The target is a predicted periplasmic protein from Shewanella, possibly a single domain of it.

Target sequence: MSHVGSVVVNNNKLDKQKSQRYFNNQQVERDINHLELQRKKVIKKRDNQLNALKNRGRWASNNLAGATWQQSLAQEMQAITQQADTLVSTIDRQIAQLKTEFR

Starting minibinder: MSRRERRIEELRRLFAEYERILASLGKSPSELLQEQVERVIAMHRAPPRDEEERERLGRRIDRKLDSLIDILRDDIPYFAAEEARLRREA

Structure prediction before any mutation:
Amino acid sequence: MSHVGSVVVNNNKLDKQKSQRYFNNQQVERDINHLELQRKKVIKKRDNQLNALKNRGRWASNNLAGATWQQSLAQEMQAITQQADTLVSTIDRQIAQLKTEFR
Amino acid sequence: MSRRERRIEELRRLFAEYERILASLGKSPSELLQEQVERVIAMHRAPPRDEEERERLGRRIDRKLDSLIDILRDDIPYFAAEEARLRREA
């Protein structure tokens, strides 16, 4: 028994479903790409902040020295690293969630 | 107004613009980003114990401002472009 009418209707509906899925996946892919670029910028900013702090510490070590200053420097480096790790973890969770939303 | 206070005001303005753009897309800022913005503002209002702590906290605030403002300056044009694309296709 032929379902010619159903096939025609199903083809119309299938074409719209394919277009909708393609559009959604493009949006997911764009969002992942945006987040991956943002992730790289967070890491680059961490490295720049650590380098600036290390350069300041090298100057201070050559001109003034003390265990208290070195402890303060270490605490500041830890603060920079911890902040970057928090942001990266947030971005990574968002990327992981988006990867489950492909249709 | 100090330079840091001007940057906190910039952060508030950028976050409000971000909220507006996301709302037009049926979205809202992530809870973690919102918490980080609130945290840096709270750090600025906290009284330091002494001058060494004031300088240390100030540097930490400035680094957080740099990072959060960078994120918002990336996100705002990205989602504004998304808003425009959807309007064109509507």

All structures and changes in binding described here were computed, and none was measured in the lab.

## Variant 1: S67W and E89M

Carrying S67W and E89M, both in its third helix, the binder was predicted to match the starting design. Serine had only grazed the target, whereas tryptophan lay against target V42, K45, R46, Q49, Q83, A84 and L87 and hydrogen-bonded to Q49. Methionine rested on target F23, as glutamate had. Lost contacts elsewhere, including binder K64 with target Q83, may have offset the additions. The starting design remained the current lead.

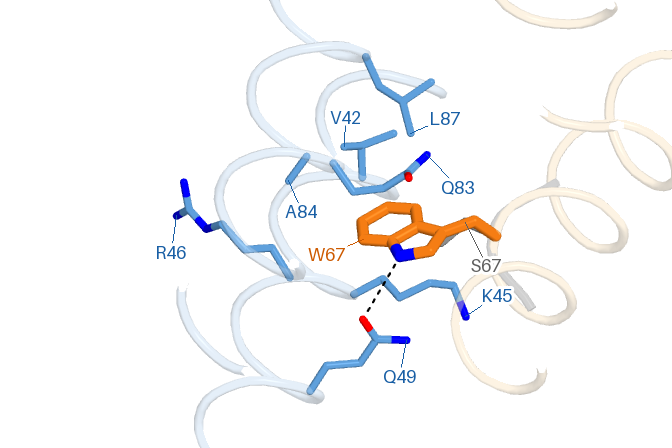
S67W among target V42, K45, R46, Q49, Q83, A84 and L87, with the old side chain gray, the new one orange and target residues blue. Only one of the repeated predictions is pictured each time, with dashes for its possible hydrogen bonds; the text follows the consensus of the predictions, so the two can differ.

## Variant 2: Y78L

The binder bearing Y78L was predicted to engage the target far less tightly than the current lead. This third-helix tyrosine had packed against target D31 and H34, hydrogen-bonding to D31 and to the backbone of R30 and D31. Leucine has neither ring nor hydroxyl, a likely reason why no reliable complex emerged.

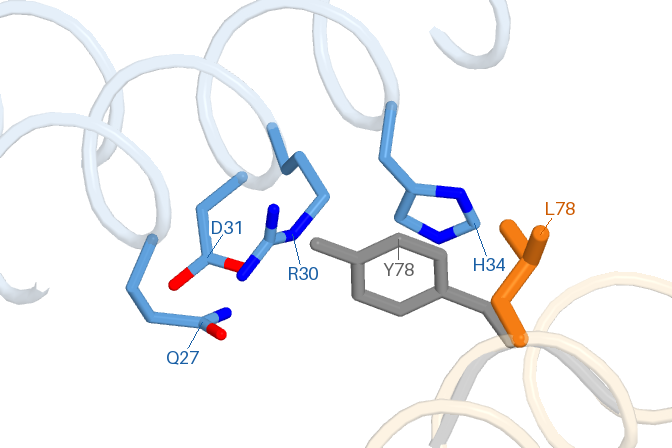
Y78L laid onto the earlier design's pose, beside target Q27, R30, D31 and H34.

## Variant 3: R56Y and D74R

The computed effect of R56Y and D74R, both in the third helix, was a large reduction in binding. Binder R56 had rested on target E76, and binder D74 had formed a salt bridge with target K41. An arginine facing that lysine could repel it, but the model could not place the binder confidently, and this variant did not separate the replacements.

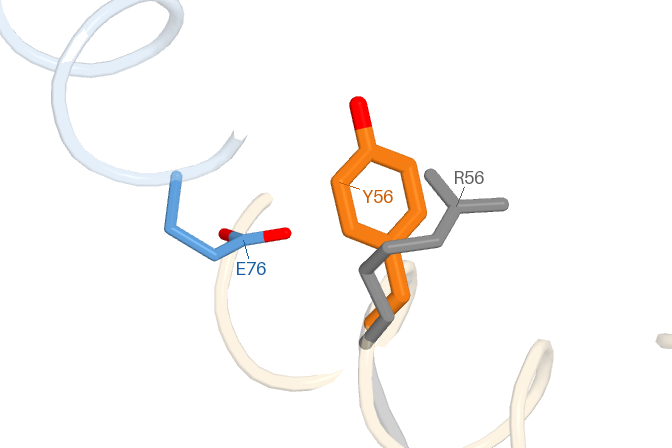
R56Y laid onto the earlier design's pose, beside target E76.

## Variant 4: R59K

Introducing R59K brought no appreciable shift in predicted binding. The third-helix arginine had scarcely reached target E76, and the lysine sat near the like charge of target R56. There was apparently little to lose here, and the current lead stood.

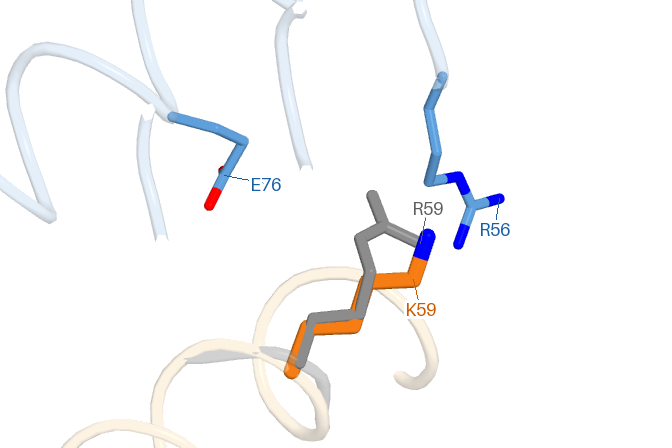
R59K near target R56 and E76.

## Variant 5: E82K

With E82K, the binder outperformed the current lead in predicted binding. The glutamate, one helical turn beyond binder Y78, had hydrogen-bonded to target Q27. Lysine instead formed a salt bridge with target D31, suggesting that a positive charge better suited the neighborhood of that aspartate. This variant became the current lead.

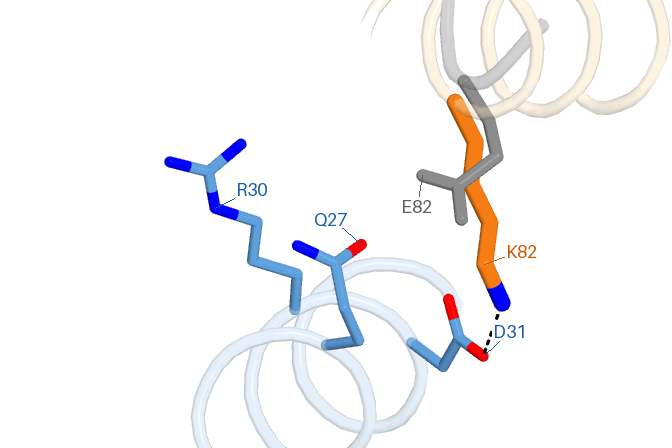
E82K beside target Q27, R30 and D31.

## Variant 6: R85F

The binder bearing R85F was expected to hold the target about as tightly as the current lead. Near the end of the third helix, the arginine had hydrogen-bonded to target Q27 and lain against target R30 despite their like charges. Phenylalanine packed on target F23 instead. The exchange seemed an even one and was not kept.

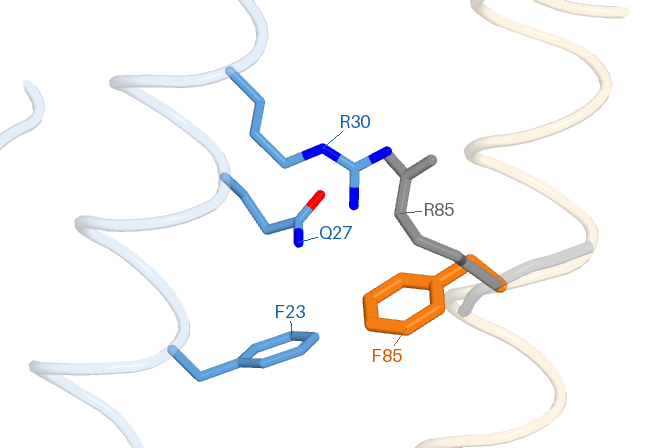
R85F beside target F23, Q27 and R30.

## Variant 7: D74Q

The modelled effect of D74Q was a large loss of binding. Glutamine packed on target Q38 and hydrogen-bonded to K41, but could not reproduce the aspartate's salt bridge to that lysine. Binder K27 also switched partners from target D31 to E101, and binder R60 lost its salt bridge with target E76. As with D74R, removing the negative charge appeared costly.

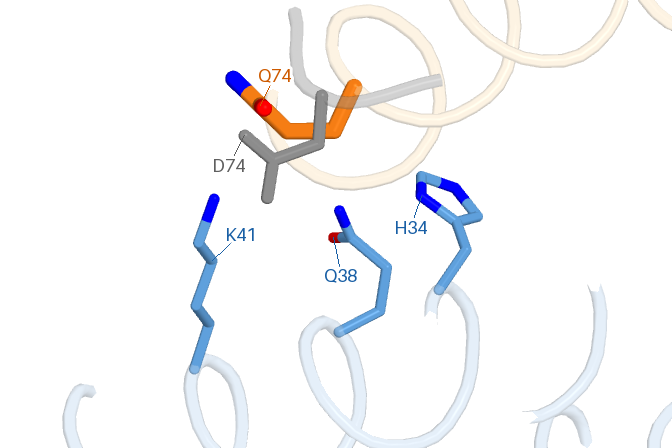
D74Q beside target H34, Q38 and K41.

## Variant 8: S67Q

Introducing S67Q produced a decline in predicted binding. In the current lead, the serine hydrogen-bonded to target Q83. Glutamine gave up that bond and lay against target K45 and L87, where its polar amide may have been a poor fit. The salt bridge to target E76 also passed from binder R60 to R59.

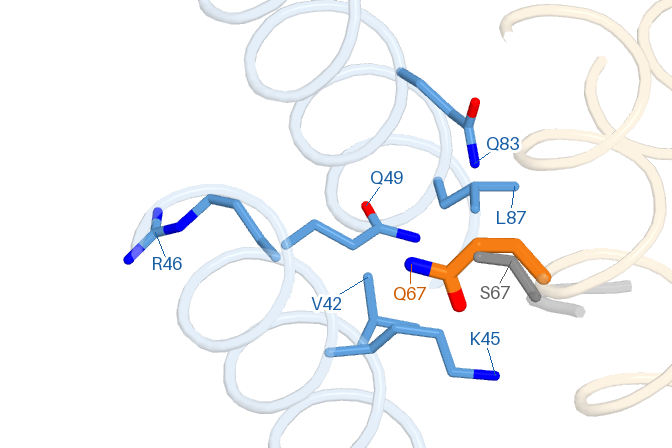
S67Q among target V42, K45, R46, Q49, Q83 and L87.

## Variant 9: R56D

Carrying R56D, the binder matched the current lead in predicted binding. Its arginine had by now only brushed target E76, and aspartate put a like charge nearby. Binder R59 took over from R60 in pairing with E76, which may have helped the interface tolerate the reversal. The replacement was not retained.

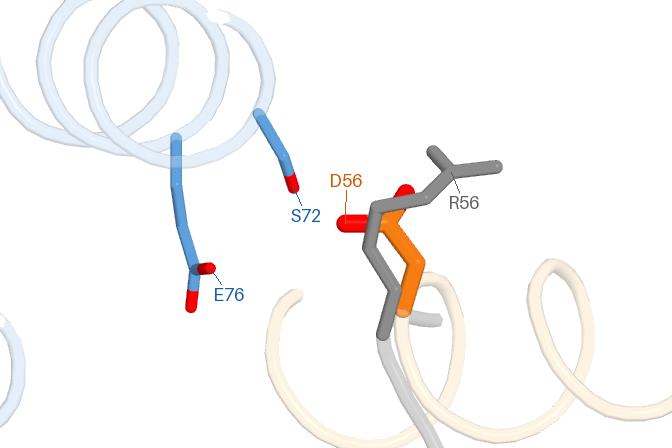
R56D near target S72 and E76.

## Variant 10: Q36K

The binder bearing Q36K was predicted to engage the target far more weakly than the current lead. This second-helix glutamine had made only glancing contact with target T86, yet lysine left no dependable binding arrangement. So slight a contact did not explain the loss.

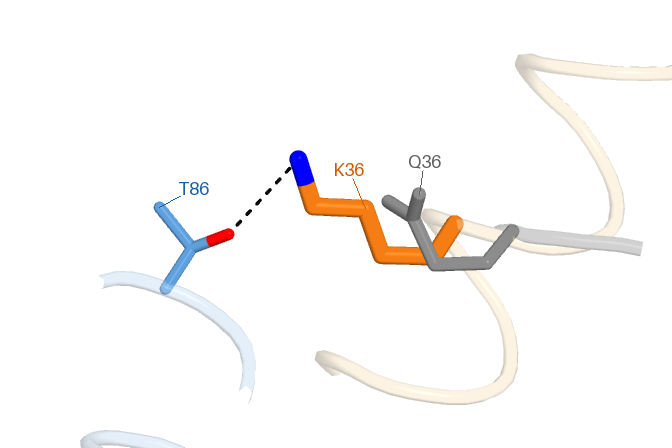
Q36K beside target T86.

## Variant 11: L32T and Y78I

Judged against the current lead, L32T with Y78I sharply reduced predicted binding. Binder L32, in the second helix, had packed on target T90, and threonine offered less nonpolar surface. Isoleucine could not supply the tyrosine's hydrogen bonds at target R30 and D31. No convincing complex was obtained. Losing Y78 could have sufficed, as it had before, so the effect of L32T remained unknown.

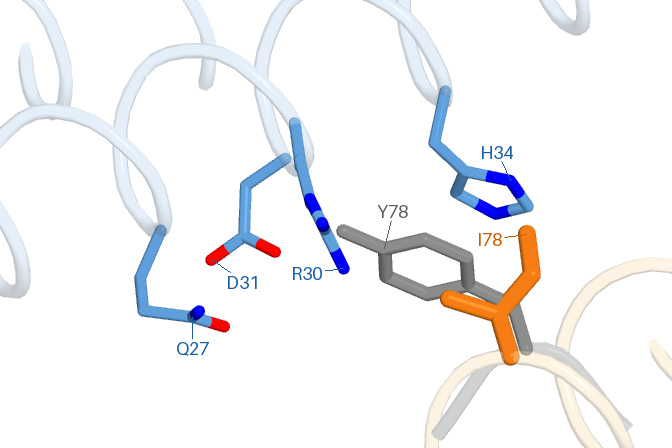
Y78I laid onto the earlier design's pose, beside target Q27, R30, D31 and H34.

## Variant 12: Y78E

Introducing Y78E led to a steep decline in computed binding, with the binder's placement uncertain. Glutamate is polar, but it lacks the ring that had lain against target H34, cannot normally donate hydrogen bonds, and would bring negative charge toward target D31. Polarity alone seemed insufficient.

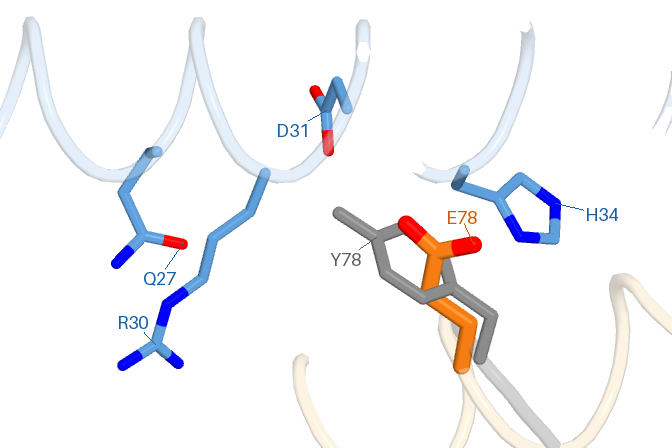
Y78E laid onto the earlier design's pose, beside target Q27, R30, D31 and H34.

## Variant 13: E89D

With E89D, the binder was predicted to perform about as well as the current lead. The glutamate at the binder's tip had hardly touched target F23, and the shorter aspartate made no lasting contact. Binder I71 gained packing on target V42, but the current lead was unchanged.

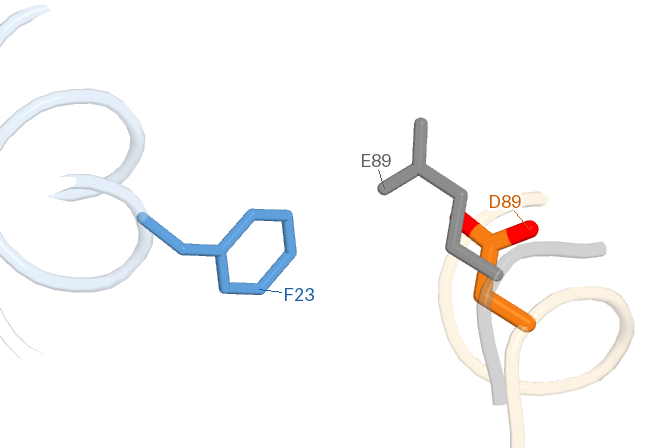
E89D near target F23.

## Variant 14: R56Y

The binder bearing R56Y alone was expected to bind about as tightly as the current lead. Tyrosine packed on target E76, which the arginine had merely skimmed, and binder R59 again replaced R60 in the salt bridge. R56Y was not kept, but its neutrality pointed to D74R as the likely cause of the loss in variant 3.

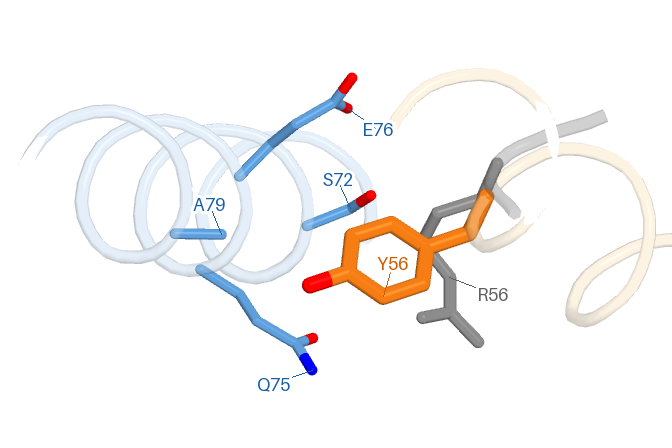
R56Y beside target S72, Q75, E76 and A79.

## Variant 15: S67L

The predicted effect of S67L on binding was an improvement. Leucine traded the serine's hydrogen bond to target Q83 for packing against K45, Q83, A84 and L87. Nearby, binder L68 settled on target L87 and binder I71 on target V42. A medium-sized nonpolar side chain seemed to suit this site better than polar glutamine, while the bulkier tryptophan had brought no gain alongside E89M. This variant became the current lead, retaining E82K.

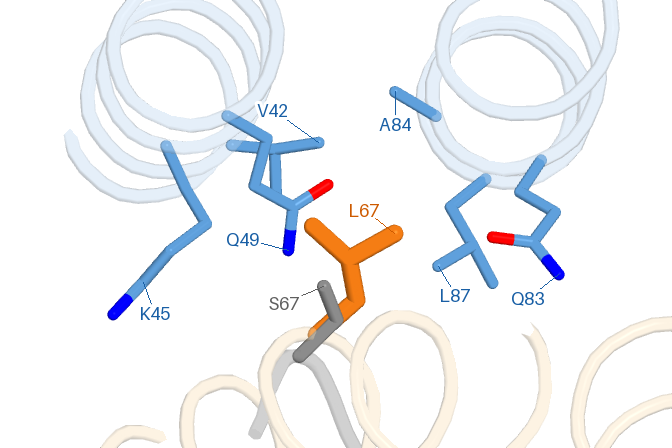
S67L among target V42, K45, Q49, Q83, A84 and L87.

## Variant 16: D66N and E89D

Introducing D66N and E89D together lowered predicted binding. Third-helix position 66 only grazed target K45 and Q49 with either side chain, though neutralizing it may have weakened attraction to the lysine. Binder E89 packed on target F23 in this lead, and aspartate lost that contact. Binder L32 also came away from target T86. E89D had been neutral earlier, but in a different background, so the cause remained unresolved.

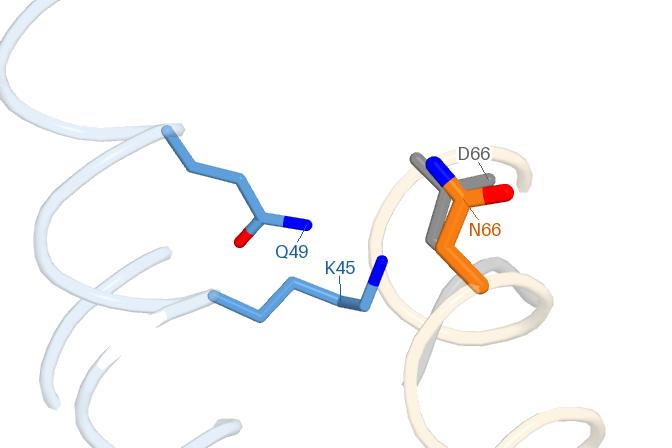
D66N near target K45 and Q49.

## Variant 17: Y78S

Carrying Y78S, the binder fell far short of the current lead in predicted binding and had no well-defined position on the target. Serine kept a hydroxyl but was presumably too short to reach target R30 and D31 or cover H34. Together, the replacements here suggested that tyrosine's ring and the reach of its hydroxyl both mattered.

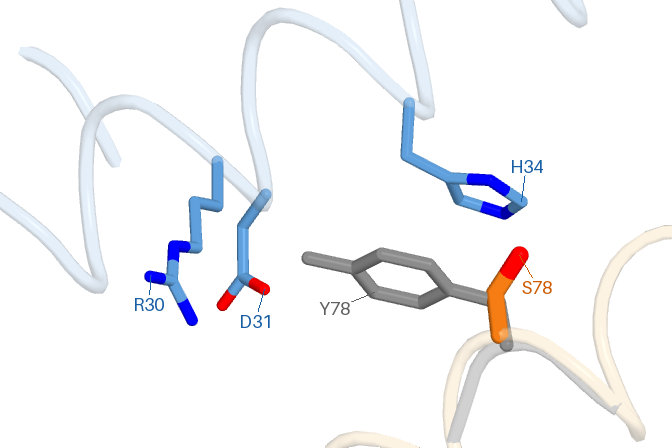
Y78S laid onto the earlier design's pose, beside target R30, D31 and H34.

## Variant 18: S30E and K64F

The binder bearing S30E and K64F was predicted to engage the target more tightly than the current lead. In the loop before the second helix, serine had barely reached target T90 and Q94. Glutamate packed against both and against R93, with which it formed a salt bridge. In the third helix, phenylalanine kept the lysine's contact with target Q83 and added L87. Binder L32 and L33 also gained packing on target R93 and T90, respectively. Either replacement could have contributed, and both entered the current lead.

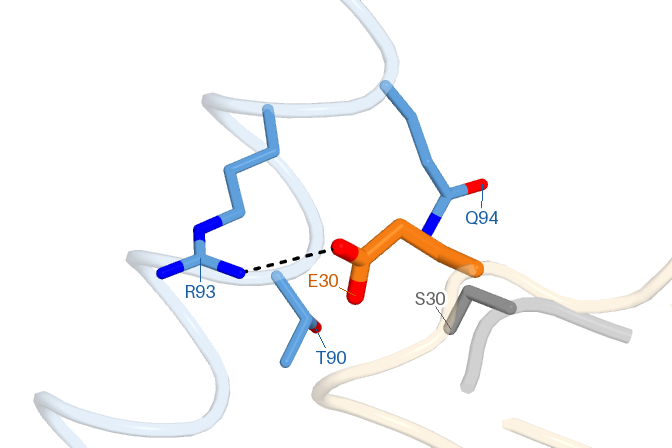
S30E beside target T90, R93 and Q94.

## Variant 19: F64L

The computed effect of F64L on binding was essentially neutral. Leucine kept the contact with target Q83 but lost L87, so the aromatic ring appeared dispensable. Because lysine was not restored, this did not show which replacement had driven the preceding gain. The current lead kept F64.

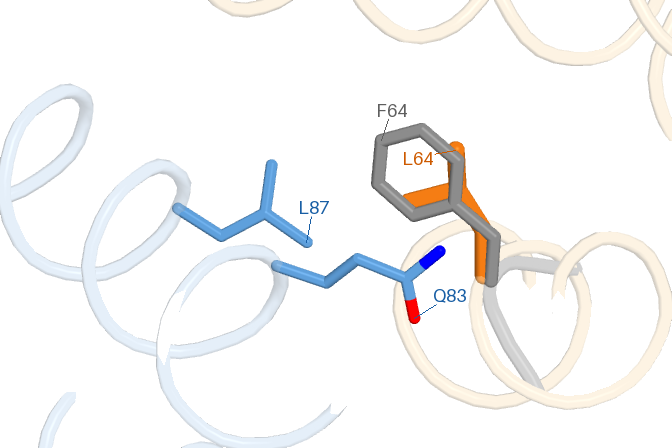
F64L beside target Q83 and L87.

## The final design and the target's preferences

The best design, from variant 18, carried S30E, K64F, S67L and E82K. It was predicted to bind far better than the starting design, with a confidently modelled interface.

Final sequence: MSRRERRIEELRRLFAEYERILASLGKSPEELLQEQVERVIAMHRAPPRDEEERERLGRRIDRFLDLLIDILRDDIPYFAAKEARLRREA

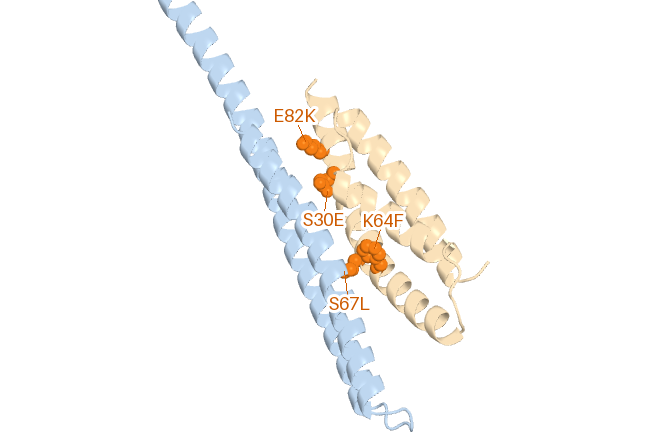
The whole final complex, with the target pale blue, the binder pale orange and side chains that differ from the start as orange spheres.

The predictions favored a binder whose third helix lay along the target's helices, with tyrosine at 78 against target R30, D31 and H34, and aspartate at 74 facing target K41. They also favored lysine at binder 82, paired with target D31, and leucine at binder 67, packed against target K45, Q83, A84 and L87. Glutamate at binder 30, facing target R93, was favored in combination with phenylalanine at 64, where leucine served about equally well.

Other modelled contacts were never tested individually. These included nonpolar packing by binder L32 and L33 on target T90 and by binder L68 and I71 on target L87. They also included salt bridges from binder D70 to target K45 and from binder R60 and R63 to target E76, and hydrogen bonds from binder D75 to target H34 and Q38.

Binder positions 56, 59 and 85 tolerated the replacements tried singly, as did 89 in an earlier lead. The predictions argued against replacing Y78, removing the negative charge at 74, putting glutamine at 67 or lysine at 36, and combining D66N with E89D.